Minibinder design against a bacterial recombinase

Target: MMPYEEFEKRSEEIRAENKVLLEGFEKWLLATGLKEKTIKKHVQNVDFYINDYLLYDDCTHAKDGVPLLNGFFNWFFPRKAMWSSKASTKETVASLKKFYKCLAEAGIVGAADYQFLLSEIKHEMPEWLENYSDECRW

Starting binder: SLEDLIYLIKRAAIHLDEEERRELKPFLEEVEENFSGDDDIVEVLKQLKERFPGFYIRLIEAIKREAKSR

Predicted complex (target, then binder):
């Protein structure tokens, strides 16, 4: 069990690492020709995933976040994010695909991890979107 | 910007329980409907402090922490 002070220290270290990754991601998006408003949206979506979700209860590095999408989209996002919806889920999935592609091109994650991410999205996305069916109105 | 402030409020709200988030939601809807410019940021923070003082304190600490880690 990690003491709270140690958790905070490790989280701050990972937040600093994540800042560098997000800056690199922003530059990567610029090179693809996307407009500034679209880039800001993608960066915000990834920022929320790697900083708010991956560091919620654990000290998880961004590169280790590939297998954790199901917990995010089935539990964390619908319960904790006040803006969660079918639309914002689709937008966030698109942002995470771009982010982990960026990390794979930089060699930070392996090609197999990126392919696993794509498979995870393909197979689980219908279930993730069902969290916002008519019976889940709010 | 005001839009950025609203987003930061929503991010800080993940640590509230569901009842507190439910109480905060109509406040944010009022802000989004009634305020539109960066000139309104001070008023939004003032109203947040008045209506949700405990959350306001946590929001300010989170903002300071994020600014420090830049």

All structures and binding effects here are computed rather than measured, and they may be mistaken.

Step 1. The thing to know about R11→M + I14→L + R65→Y is that it is predicted to weaken the interaction. In the starting binder, R11 forms salt bridges with target D47 and D52 and rests on F48, while I14 nestles among target F48, D52, Y56 and K80. Binder R65 has no lasting contact. The variant cannot be placed reliably, plausibly because methionine leaves two acids without a partner.

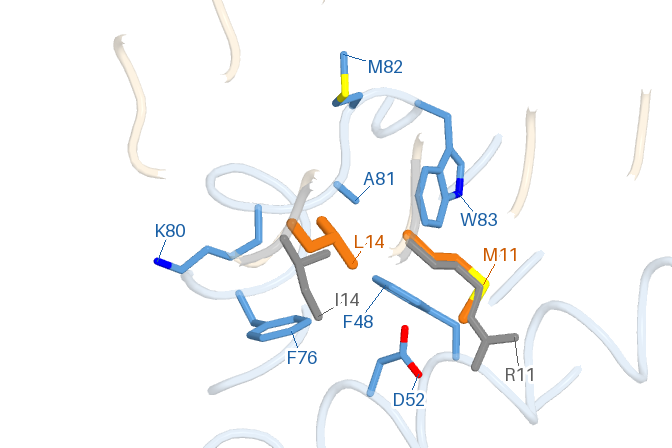
I14→L and R11→M overlaid on the earlier pose near target F48, D52 and K80, with old side chains gray, new ones orange and target residues blue. Throughout, dashed lines are the polar contacts of just the one model drawn; the discussion ignores those that don't recur across predictions.

Step 2. K10→R + R11→P + I14→L, placed in the working design, shifts predicted binding unfavorably. No dependable binding mode emerges. Arginine preserves the charge of binder K10, which lies against target M82 and W83, but proline removes the salt bridges at 11 and probably distorts helix 1. Both steps so far also carry I14→L, so the cause is not isolated.

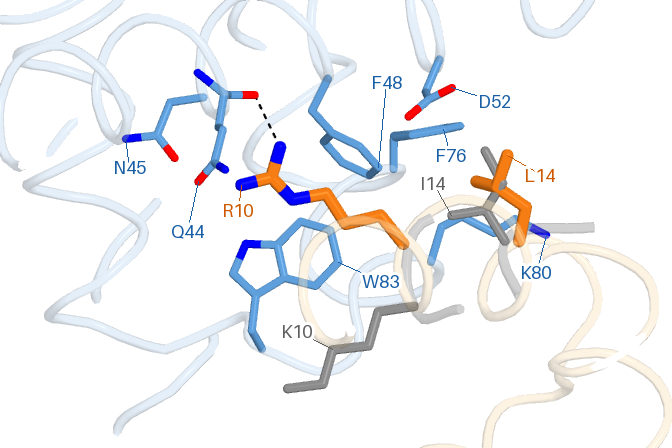
I14→L and K10→R with target F48, D52, K80 and W83.

Step 3. Given I14→Q + K25→W + R70→D, the binder is predicted to bind worse. Its placement becomes uncertain. Glutamine puts a polar amide into the partly aromatic site that binder I14 fills, a plausible cost. Tryptophan also adds bulk where binder K25 meets target M82, whereas the terminal R70 only grazes target K19.

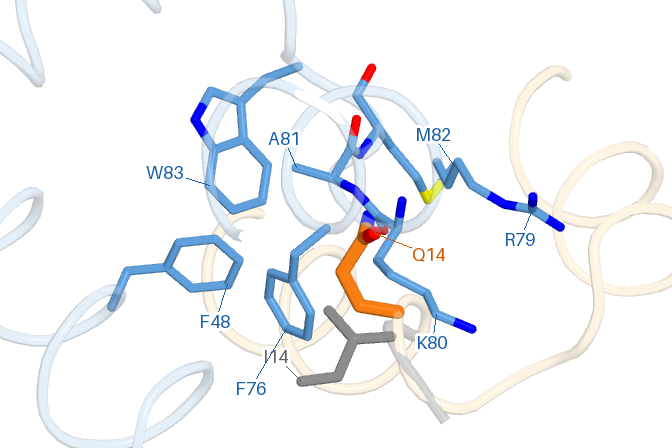
I14→Q overlaid on the earlier pose near target F48, F76 and K80.

Step 4. The Y7→T + A13→I variant is predicted to bind worse. Binder Y7 hydrogen-bonds to the backbone of target Q44 and leans on Q44 and W83, and threonine is probably too short to do the same. Isoleucine may crowd the spot where binder A13 brushes target M82. With no trustworthy pose, both explanations stay tentative.

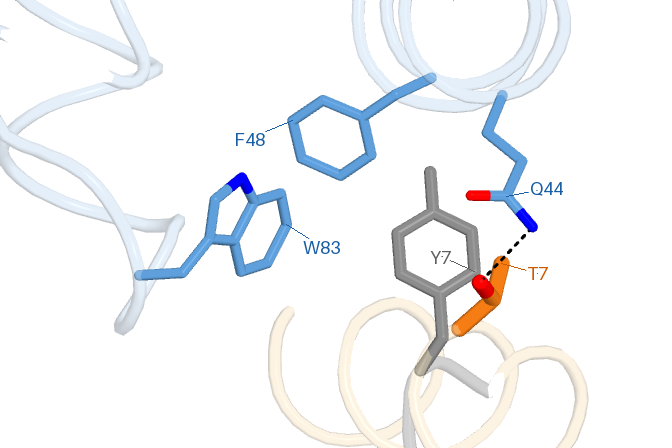
Y7→T with target Q44, F48 and W83.

Step 5. Applied to the working design, K10→L + E18→Q is roughly neutral for predicted binding. Binder L10 touches target M82 and W83 as lysine did, suggesting that this contact uses the hydrocarbon part of the side chain more than its charge. Binder position 18 stays unengaged, and Y7 loses target W83. The starting sequence remains the working design.

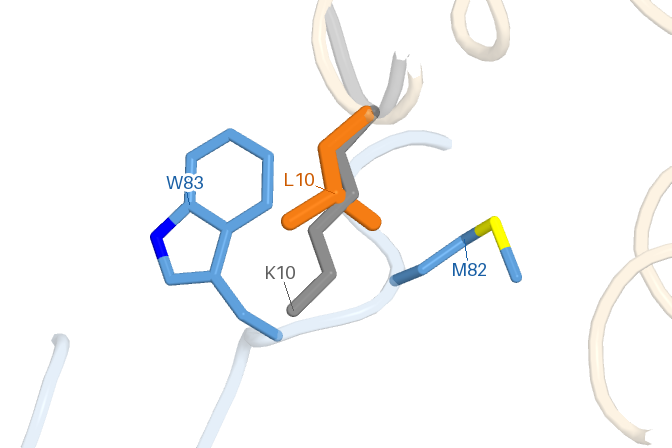
K10→L with target M82 and W83.

Step 6. For R11→K + E18→D, the computed call is improved binding. Binder K11 keeps the salt bridges to target D47 and D52, with its packing moving from F48 to D52. Binder D18 now lies against target R79 and forms a salt bridge that the longer glutamate did not. Binder Y7 trades target W83 for a hydrogen bond to D47, and binder A13 settles on target M82, though binder R21 nears the like-charged target R79. The new ion pair is a plausible source of the gain, but the mutations are not tested apart. Both enter the working design.

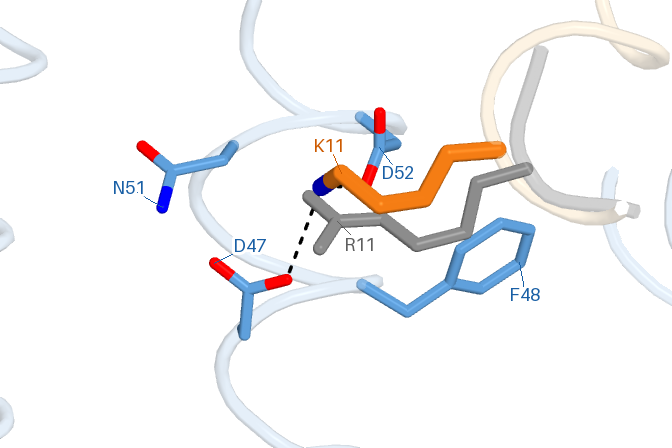
R11→K with target D47, F48 and D52.

Step 7. The main point about R21→I + K25→Y is that it greatly weakens the predicted interaction. Despite the positive charges of target R79 and K80 nearby, binder R21 hydrogen-bonds to the R79 backbone and lies along K80 and M82. Isoleucine cannot make that bond, and tyrosine puts a ring where binder K25 meets target M82. Either could explain why no clear pose survives.

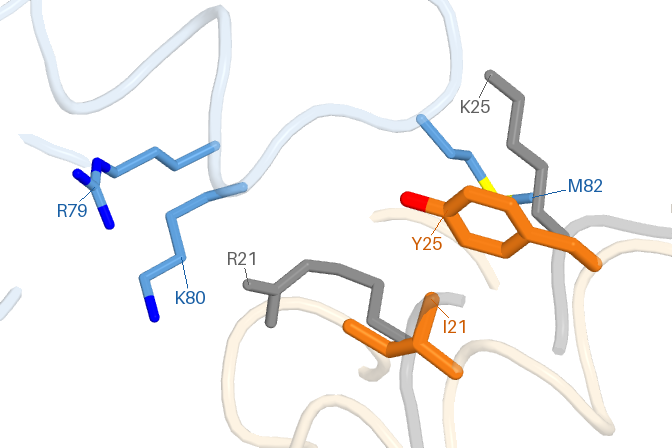
R21→I and K25→Y with target R79, K80 and M82.

Step 8. Introducing K25→Y + S69→E shifts modelled binding sharply for the worse. The binder again finds no convincing position. Binder S69 has a backbone hydrogen bond to target K19, which glutamate could in principle keep. Suspicion therefore falls on position 25, where aromatic rings may fit poorly against target M82, although each has arrived with other mutations.

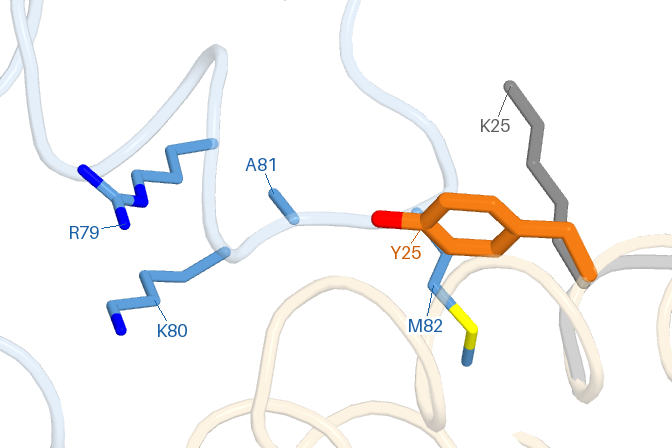
K25→Y overlaid on the earlier pose near target K80 and M82.

Step 9. With Y7→W + A13→R + D18→E, the binder is expected to bind far worse. The complex is too uncertain to read, but three contacts are at risk. Tryptophan lacks the hydroxyl of binder Y7, which hydrogen-bonds to target Q44 and D47. Arginine is much larger than the binder alanine against target M82, and position 18 reverts to the glutamate that did not engage target R79.

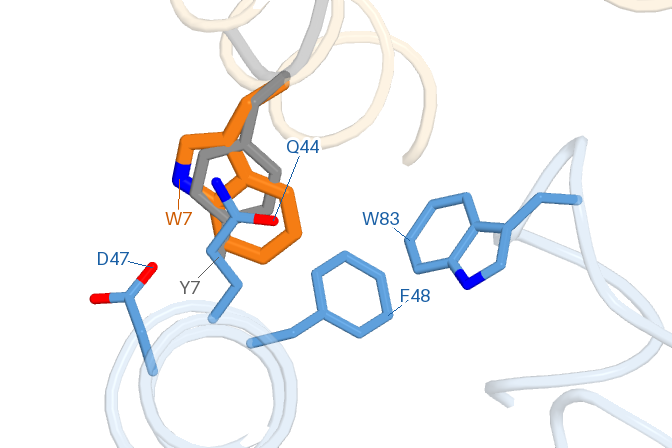
Y7→W overlaid on the earlier pose near target Q44, D47 and W83.

Step 10. As for the D4→E + H15→K variant, its predicted binding is much poorer. Binder D4 forms a salt bridge with target K40, and glutamate keeps the necessary charge. Binder H15 rests on target Y56, so exchanging its flat ring for a flexible cation seems the likelier problem. There is no reliable pose to confirm this.

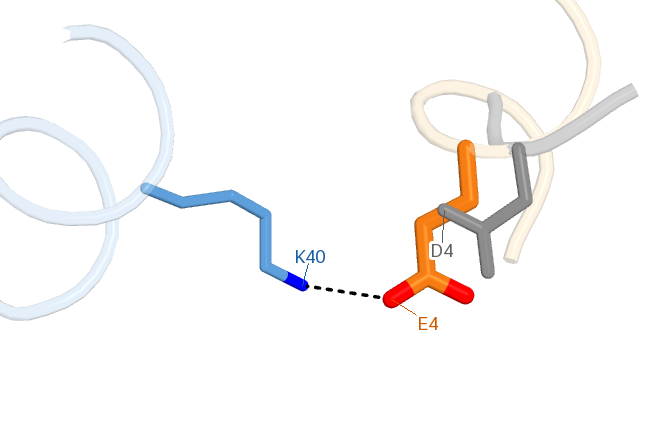
D4→E with target K40.

Step 11. In the working design, Y7→R + H15→Y favors binding in the prediction. Binder R7 retains the packing and backbone hydrogen bond at target Q44, and replaces tyrosine's hydrogen bond to target D47 with a salt bridge. Binder Y15 stays on target Y56 with a larger ring. Either change may help, and the gain comes despite loss of the bridge from binder D4 to target K40. Both are carried forward.

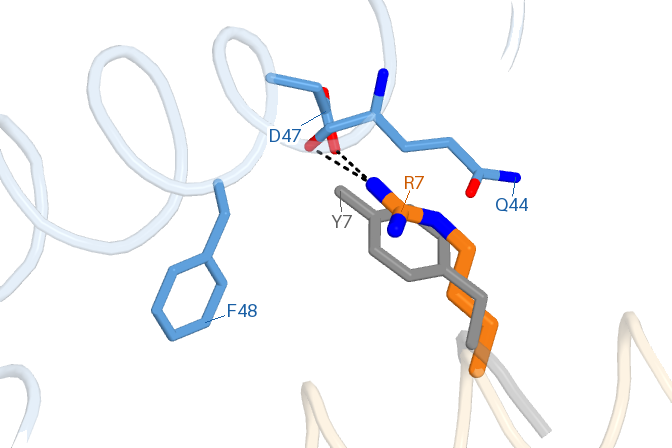
Y7→R with target Q44, D47 and F48.

Step 12. For A13→T + R21→K, the prediction is greatly weakened binding. Locally, little seems amiss: binder T13 still touches target M82, and binder K21 hydrogen-bonds to the backbones of target R79 and K80. Elsewhere, binder K11, I14 and D18 lose their packing on target D52, F76 and R79, respectively. Binder D4 regains target K40, but binder R65 presses against the like-charged target R15. A small shift of the whole binder may be loosening the central contacts.

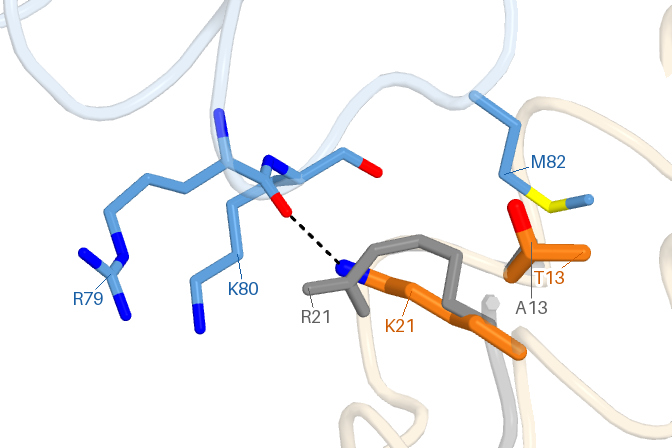
R21→K and A13→T with target R79, K80 and M82.

Step 13. What matters about Y15→E + L24→F is that it severely weakens the modelled interaction. Glutamate removes the binder's ring from target Y56 and adds negative charge to a helix that faces target acids. Phenylalanine may be too bulky where binder L24 meets target M82. The variant has no well-defined placement, and either mutation could be responsible.

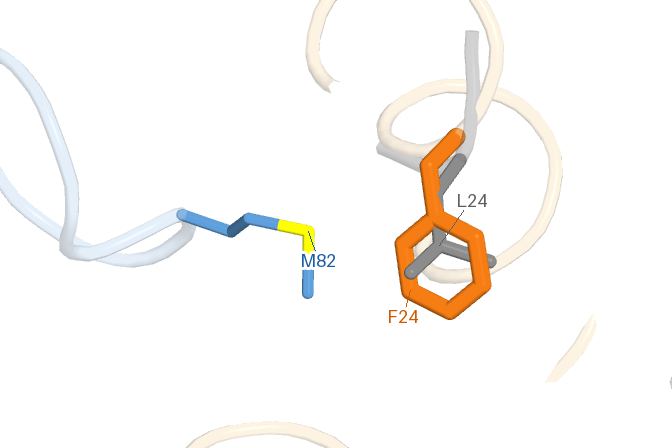
L24→F overlaid on the earlier pose near target M82.

Step 14. I14→A + R21→Q, placed in the working design, moves predicted binding strongly in the unfavorable direction. Binder I14 by now contacts target F48, D52, Y56, F76 and K80, with a backbone hydrogen bond to Y56, so alanine would probably leave a cavity. Glutamine may fall short of the target R79 backbone that binder R21 reaches. No credible pose remains.

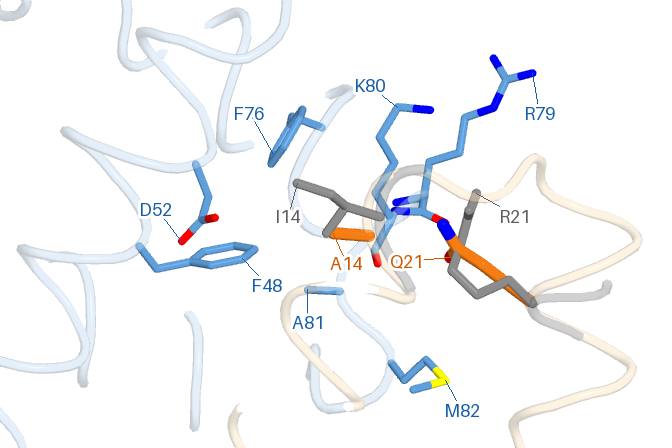
I14→A and R21→Q overlaid on the earlier pose near target F48, F76, R79 and K80.

Step 15. If the binder receives L5→F + E29→D + E33→A, it is predicted to bind better. None of these positions holds a target contact before or after. Elsewhere, binder D4 bridges to target K40, binder K10 lies on target M82, and binder R21 reaches target W138. The effect is presumably indirect, perhaps through how the helices sit together. All three join the working design.

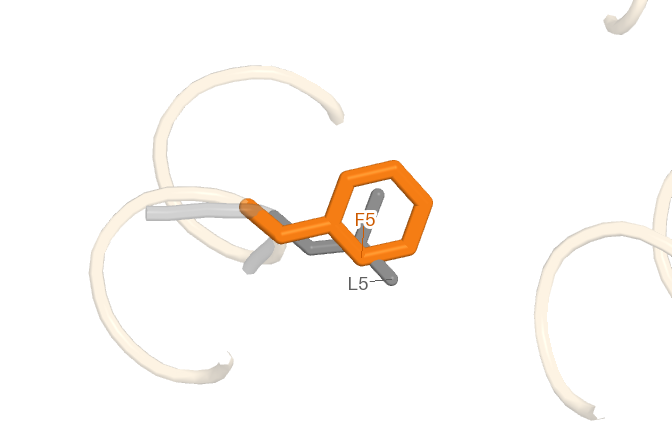
L5→F, with no target residue close enough to be drawn.

Step 16. The D4→Y + R22→K variant is computed to bind better. Binder Y4 gives up the salt bridge to target K40 without a replacement, and binder K22 only skims target W138, as arginine did. Binder K11 moves its packing from target D52 back to F48, binder K10 leaves target M82, and binder E66 approaches the like-charged target D52. These contacts do not explain the gain, but they suggest the K40 bridge is dispensable. Both mutations are kept.

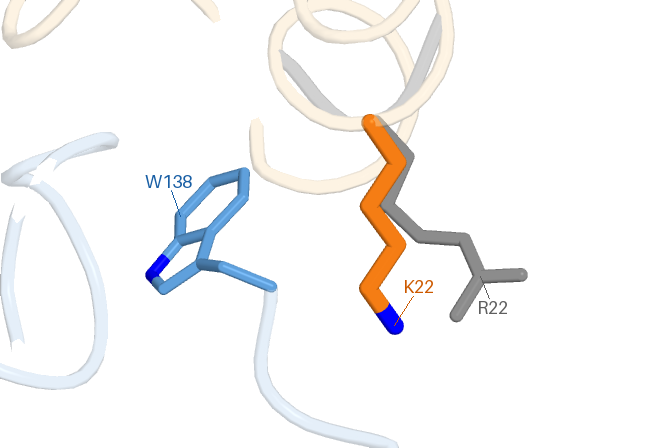
R22→K with target W138.

Step 17. Applied to the working design, A13→S + Y15→E strongly disfavors predicted binding. The binder's position is left unresolved. Serine is a small change where binder A13 lightly touches target M82, while glutamate again takes the ring away from target Y56. Together with steps 10 and 13, this points to a preference for an aromatic residue at binder position 15.

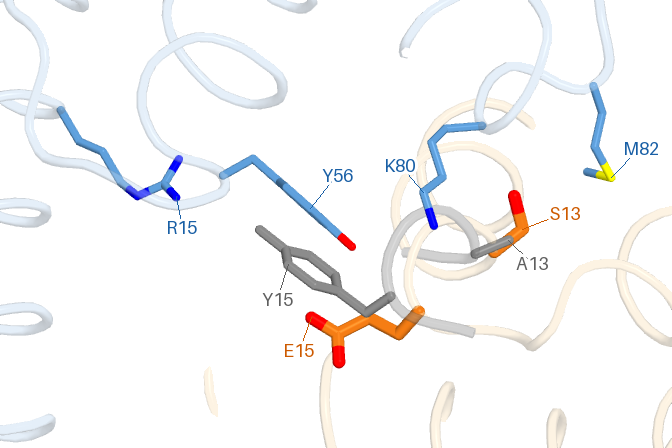
A13→S and Y15→E with target R15, Y56 and M82.

Step 18. For E3→D + E43→I, the computed call is much weaker binding. Neither binder position has a persistent target contact, before or after, and the only contact lost is the backbone hydrogen bond from binder I14 to target Y56. That hardly explains so large a drop, and an effect on the binder's own fold is only a guess.

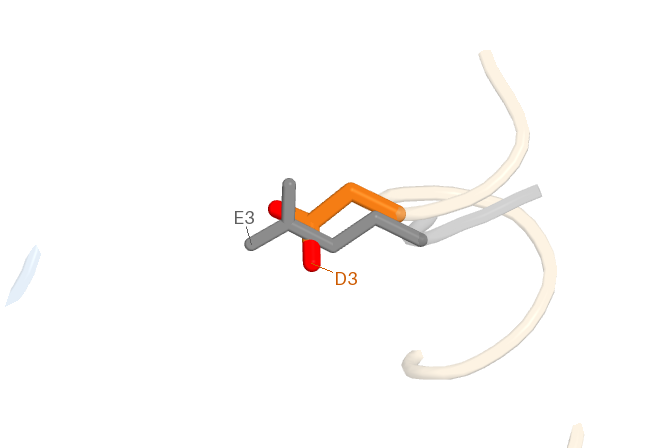
E3→D, with no target residue close enough to be drawn.

The best design overall comes from step 16 and carries D4→Y + L5→F + Y7→R + R11→K + H15→Y + E18→D + R22→K + E29→D + E33→A. It is predicted to bind far better than the starting binder, with a confidently modelled interface.

Final binder: SLEYFIRLIKKAAIYLDDEERKELKPFLDEVEANFSGDDDIVEVLKQLKERFPGFYIRLIEAIKREAKSR

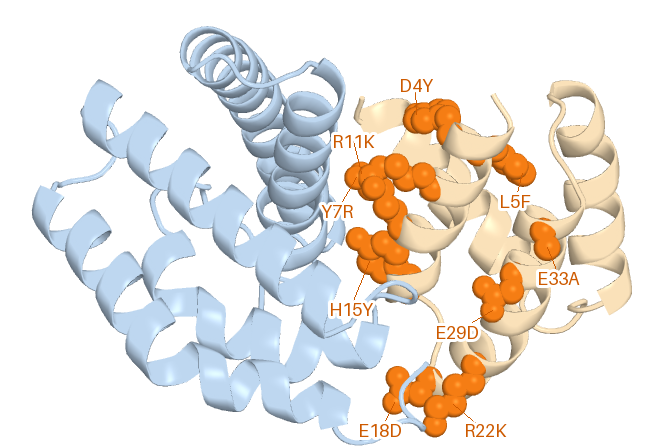
The whole final complex, with the target pale blue, the binder pale orange and side chains that differ from the start as orange spheres.

On binder helix 1, the predictions favor a long hydrogen-bond donor at 7, preferably arginine, for the backbone of target Q44, and a cation at 11 for target D47 and D52. They favor isoleucine at 14 among target F48, Y56, F76 and K80, and an aromatic ring at 15 against target Y56. Binder position 10, beside target W83, appears to accept lysine or leucine, while 13 is best left as alanine.

On helix 2, they favor aspartate at 18 for target R79, and arginine at 21 for the R79 backbone and packing on K80, M82 and W138. Binder L24, K25 and L28 complete the cover over target M82.

The predictions argue against removing the charge at binder position 11, replacing I14 or R21 even conservatively, putting a charged residue at 15, or adding aromatic bulk at 24 or 25. Every step combines mutations, so these preferences are inferred. Positions away from the interface also need checking, since changing them moves predicted binding in both directions.